# Tuning a minibinder against a bacterial mRNA interferase

The starting design is a 63-residue helical minibinder that lays its first two helices against a bacterial mRNA interferase, an enzyme that cuts messenger RNA. All structures here are computed, and every verdict on binding comes from scoring those predicted interfaces rather than from measurement.

Target sequence: MVRGDIYDARLSPVEGSEQAGTRPVVIVSRDAINHNSPVIVVIPLTDAANVRRVYPNNVPIPSGEGGLTLDSVALAGQVRAIAVTRLVRRRGALPPATMSAIDRALRITLDL

Starting binder: MSSEDEKEFVKAILEKAKKYYDEGKYENAIFLLKFVIANGNPDTKELRKEARKILAEVKAEMS

The middle of the interface is largely nonpolar. Binder residues F9, I13, F31, L32 and F35 gather around the target's stretch from V54 to P62, and all but F9 touch its P60. At the binder's N-terminus, M1 rests on target P56 and I108. Polar contacts flank this patch: binder D5 and E8 form salt bridges with target R104, while binder K16 and Y20 engage target E65.

Each trial makes one substitution in the best design so far, the incumbent, and is compared with it.

## Trial 1: E6N

E6N is predicted to impair binding. In the starting design, this helix 1 glutamate lies against target P56. Asparagine is shorter, uncharged and less comfortable in a helix, any of which could matter. The variant has no reliably modelled pose, however, so its contacts cannot settle the cause.

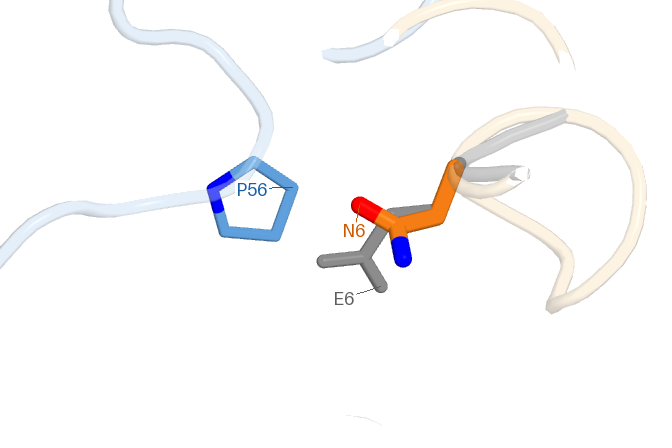
Binder E6N beside target P56, with the variant laid onto the earlier design's pose, the old side chain in gray, the new one in orange and the target residue in blue. Dashes in these pictures mark polar contacts in a single prediction; the discussion ignores those that don't recur across predictions.

## Trial 2: I13T

I13T is predicted to be neutral. Isoleucine on helix 1 packs against target P60, whereas the smaller, more polar threonine only grazes it. Elsewhere, binder N28 gains a hydrogen bond to the backbone of target S63, which may offset the thinner packing. The starting design stays in place.

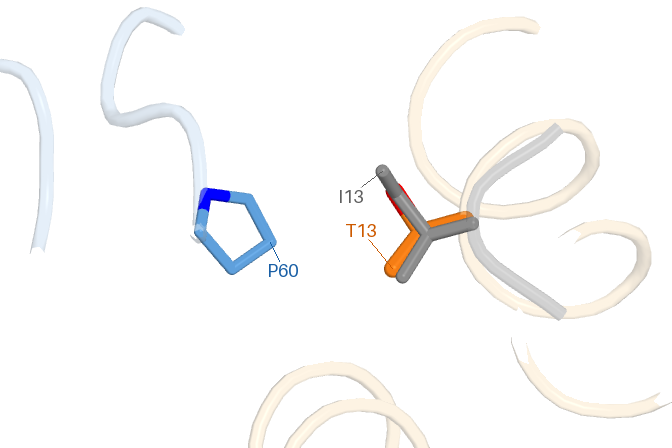
Binder I13T next to target P60.

## Trial 3: S3D

S3D makes no appreciable difference to the score. Neither serine nor aspartate holds a lasting contact with the target from this spot at the start of helix 1, so the added negative charge has no evident partner. The substitution is not kept.

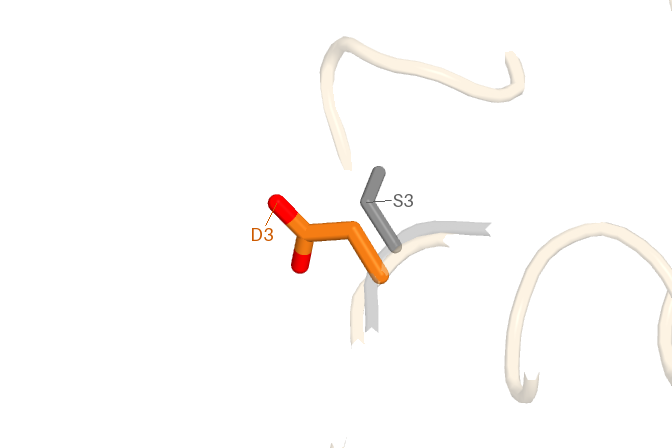
Binder S3D, with no target residue near enough to draw.

## Trial 4: E27K

The predicted effect of E27K is positive, and the variant becomes the incumbent. Neither side chain makes a stable target contact in these models, and the only change elsewhere is that binder F9 leaves target A101. Direct contacts therefore do not explain the gain. Charge might: this end of helix 2 lies toward the target's acidic E65 and D71, where a lysine should be more welcome than a glutamate.

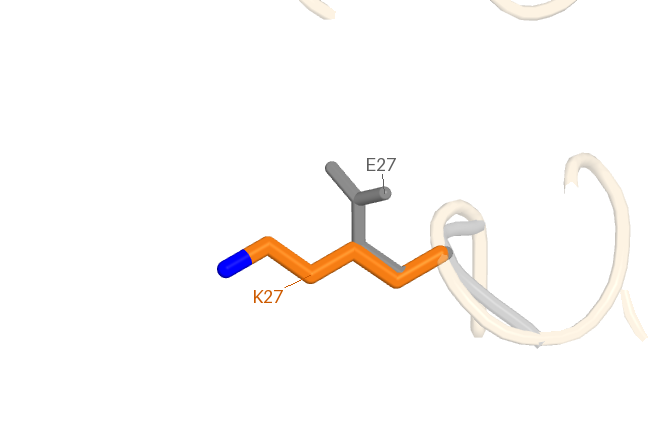
Binder E27K, with no target residue close enough to be shown.

## Trial 5: I13V

I13V is predicted to be tolerated, with no gain that would displace the incumbent. Valine is one carbon smaller than isoleucine but still packs on target P60. Taken with the threonine result, this suggests that position 13 does not need the full bulk of isoleucine.

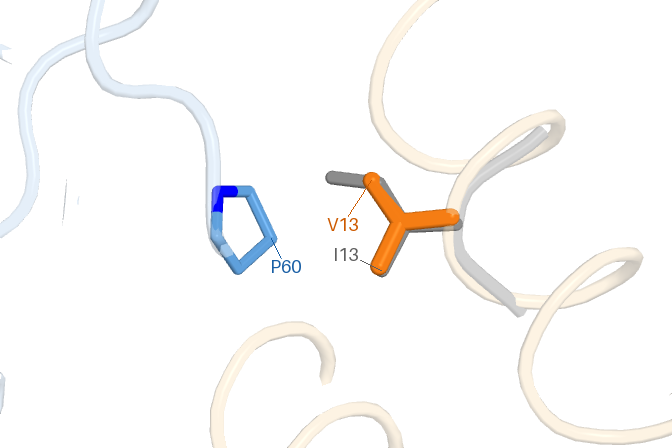
Binder I13V alongside target P60.

## Trial 6: E8I

E8I scores about level with the incumbent and is set aside. The helix 1 glutamate forms a salt bridge with target R104, and isoleucine packs against that same residue instead. Arginine offers a hydrocarbon stem as well as a charged tip, which may be why either kind of partner serves.

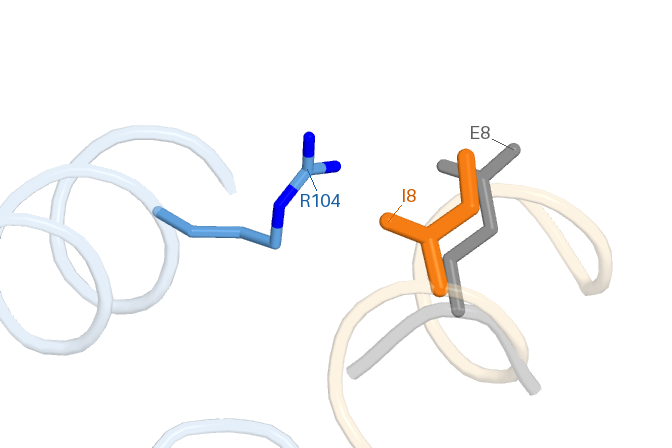
Binder E8I and target R104.

## Trial 7: F35M

F35M is predicted to be severely damaging, and F35 stays. The phenylalanine on helix 2 packs against target V54, N58 and P60. Methionine is also hydrophobic, but its flexible, unbranched chain may define the binding surface less well. That is only a guess, because the variant's placement on the target is too uncertain to interpret.

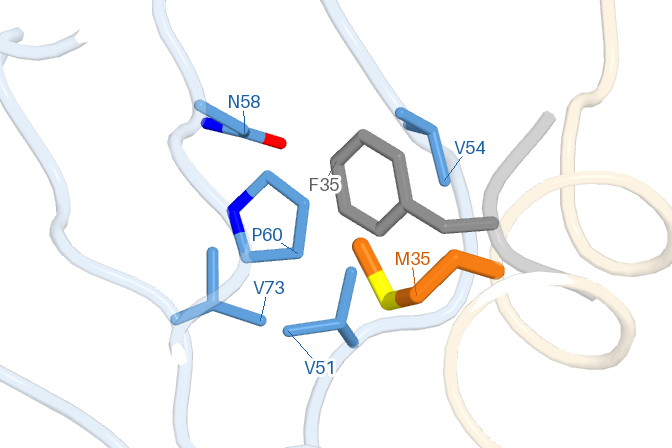
Binder F35M with target V51, V54, N58, P60 and V73.

## Trial 8: M1F

M1F is predicted to improve binding and joins E27K in the incumbent. Methionine at the binder's N-terminus touches target P56 and I108. Phenylalanine keeps both and adds Y55 and N57, so its broad ring probably covers this loop more fully.

The neighbors adjust too. Binder E6 gains a salt bridge with target R53, binder F9 trades target V59 and R104 for V54 and Y55, and binder F35 leaves target N58. Some of the benefit may come from this rearrangement.

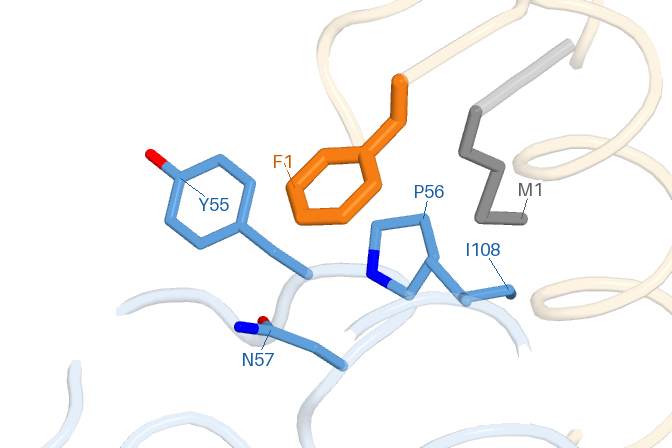
Binder M1F among target Y55, P56, N57 and I108.

## Trial 9: F1P

F1P is inferior by the score, so phenylalanine remains. Proline reaches target P56 and I108 but loses Y55 and N57. The salt bridge from binder E6 to target R53 disappears, and binder F9 and F35 regain the partners they had just given up. Proline's compact ring seems unable to stand in for a projecting aromatic one.

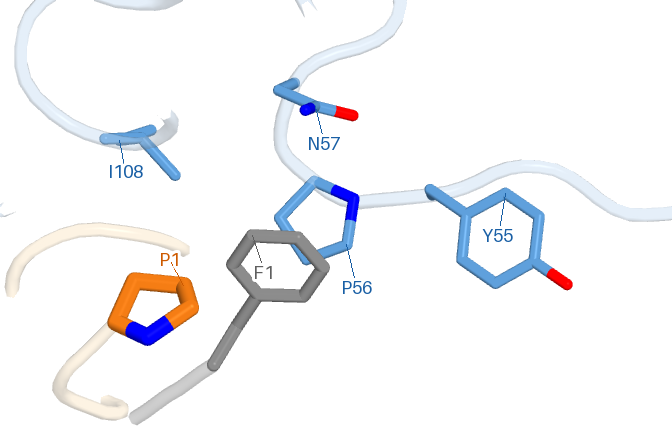
Binder F1P with target Y55, P56, N57 and I108.

## Trial 10: N28S

N28S is predicted to be deleterious and is dropped. Both asparagine and serine pack against target P62 from helix 2, and no other contact changes. The smaller serine may cover the proline less well, but the contacts alone do not account for the decline.

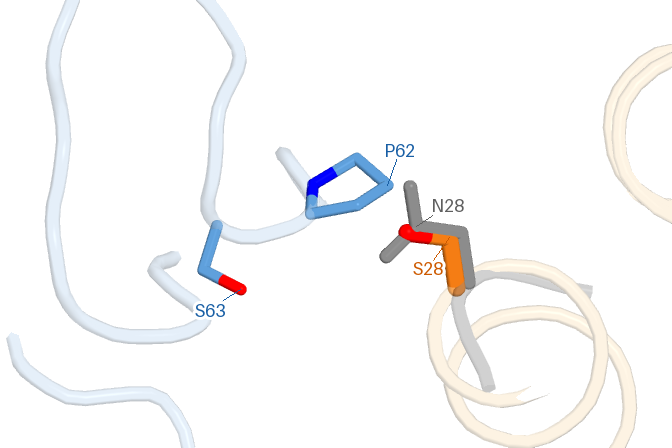
Binder N28S near target P62 and S63.

## Trial 11: N41T

For N41T the predicted effect is negative, leaving the incumbent as it is. Asparagine, in the loop after helix 2, only brushes target R53, and threonine makes no consistent contact. The larger changes lie elsewhere: binder E6 loses its salt bridge with R53, binder F35 loses its packing on that same arginine, and binder F9 leaves target Y55. Asparagine can adopt backbone shapes that suit the branched threonine poorly, so N41 may help position the surrounding structure.

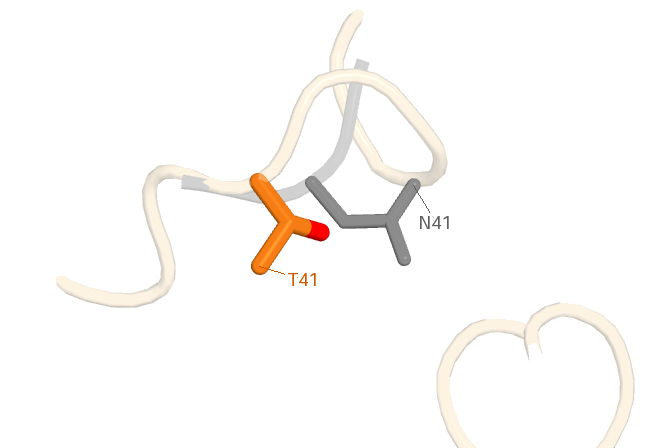
Binder N41T, with no target residue within drawing range.

## Trial 12: F35V

F35V is predicted to be advantageous and is carried forward. In the incumbent, the phenylalanine packs on target R53, V54 and P60. Valine keeps V54 and P60 while releasing R53, and binder F31 loses touch with target I61.

The score thus improves despite lost contacts. A compact, branched side chain may seat more neatly against V54 and P60. Since methionine fared much worse than phenylalanine, albeit in an earlier design, shape seems to matter here more than size or hydrophobicity alone.

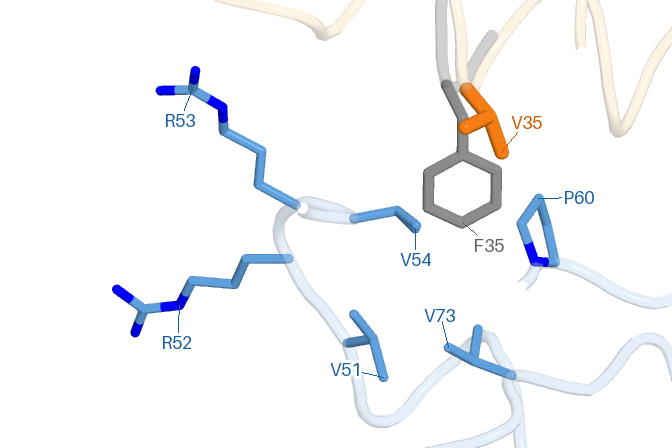
Binder F35V amid target V51, R52, R53, V54, P60 and V73.

## Trial 13: K16R

K16R is superior by the score and becomes the incumbent. The helix 1 lysine forms a salt bridge with target E65 and a hydrogen bond to T98. Arginine instead hydrogen bonds to the backbone of target P60 and packs on A101. Binder F31 recovers target I61, while binder E6 leaves target P56 and binder L32 leaves target P62.

Both side chains are positive, so the gain probably reflects geometry. Arginine's longer reach and flat guanidinium group let it address a backbone carbonyl at the center of the site.

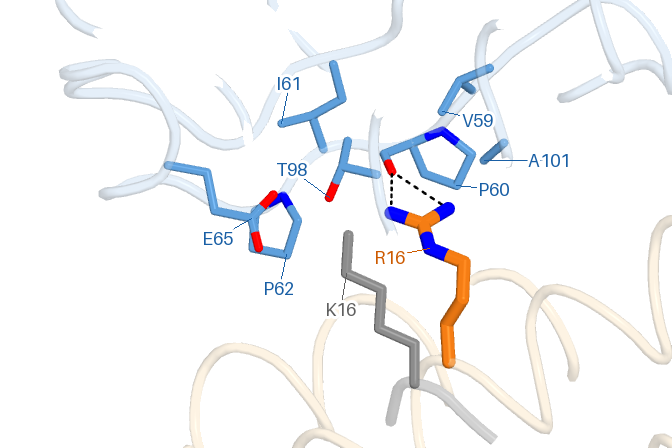
Binder K16R with target V59, P60, I61, P62, E65, T98 and A101.

## Trial 14: F1M

F1M, a return to the original residue, is predicted to impair binding, and F1 is retained. Methionine holds target P56 and I108 but gives up Y55 and N57, just as proline did. Binder R16 picks up a salt bridge with target E65 and a hydrogen bond to T98, and binder L32 regains target P62 as binder Y20 loses it. The added polar contacts apparently cannot make up for the missing ring.

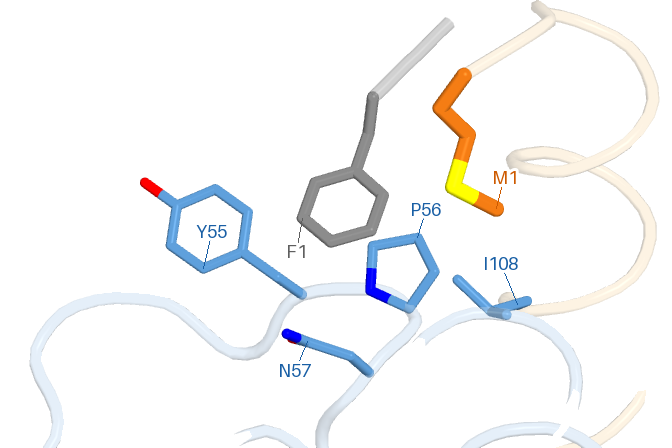
Binder F1M beside target Y55, P56, N57 and I108.

## Trial 15: L32Y

The predicted effect of L32Y is negative, so leucine stays. Leucine on helix 2 packs against target P60. Tyrosine keeps that contact, adds P62 and hydrogen bonds to the P60 backbone. Meanwhile, binder R16 loses its own bond to that backbone and turns toward target A97 and T98, binder I13 loses target P60, and binder Y20 loses target P62. The bulkier residue appears to win its contacts by crowding out its neighbors.

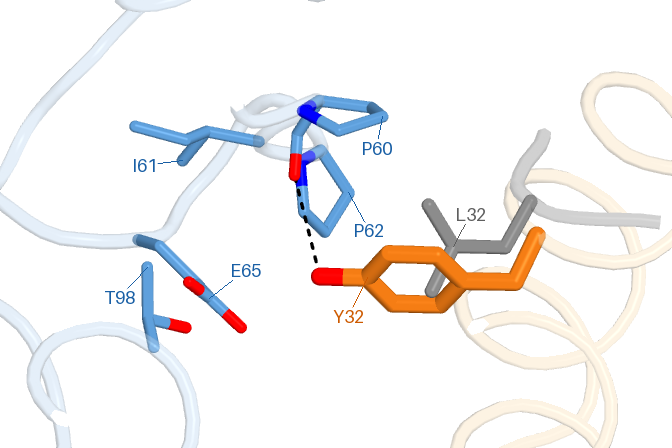
Binder L32Y with target P60, I61, P62, E65 and T98.

## Trial 16: D5E

D5E is predicted to be neutral and is not adopted. Although this helix 1 aspartate began with a salt bridge to target R104, in the incumbent it only skims R104 and P56. Glutamate keeps the charge and makes just a glancing contact with P56, so there is little to gain or lose.

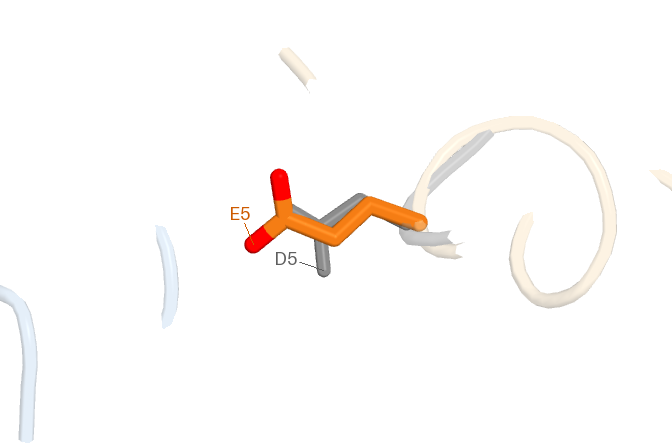
Binder D5E, with no target residue close enough to appear.

## The final design

The best design overall carries M1F/K16R/E27K/F35V. It scores far better than the start, and its interface is predicted with confidence.

Final binder: FSSEDEKEFVKAILERAKKYYDEGKYKNAIFLLKVVIANGNPDTKELRKEARKILAEVKAEMS

In this model, binder K27 forms a salt bridge with target D71 and a hydrogen bond to S63. Those contacts were not steady when the lysine was introduced, but they fit the idea that positive charge suits this edge.

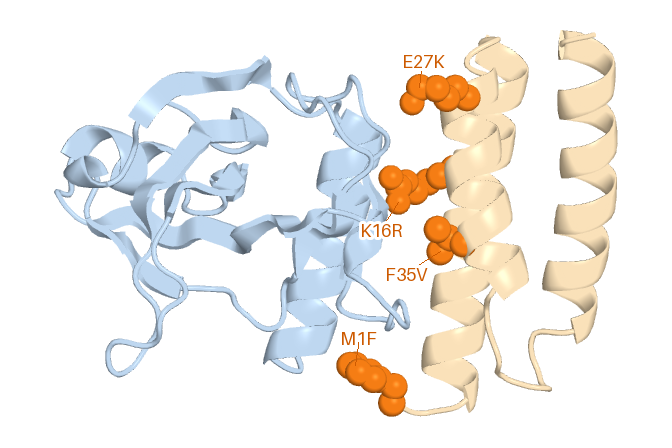
The whole final complex, with the target in pale blue, the binder in pale orange and the side chains that differ from the start as orange spheres.

## What this target wants from a binder

The predictions favor close nonpolar packing around the target's P56, P60 and P62. An aromatic ring at binder position 1 covers target Y55, P56, N57 and I108, with binder F9 alongside on V54, Y55 and P56. Binder I13, F31, L32 and V35 surround target P60. Position 35 does best with compact valine and position 32 prefers leucine to tyrosine, while position 13 also accepts valine or threonine. F9 and F31 were never varied, so their importance is inferred from contacts alone.

Around that core, the models favor arginine at binder position 16 to reach the target's P60 backbone, and lysine at 27 near target D71. Binder Y20, also untested, hydrogen bonds to target E65. Positions 3, 5 and 8 tolerate the substitutions tried.

The predictions argue against methionine or proline at position 1, tyrosine at 32 and especially methionine at 35, and they favor leaving binder E6, N28 and N41 in place. An extra contact is best judged by what it does to the neighboring side chains, since a larger residue can touch more of this target and still lower the predicted binding.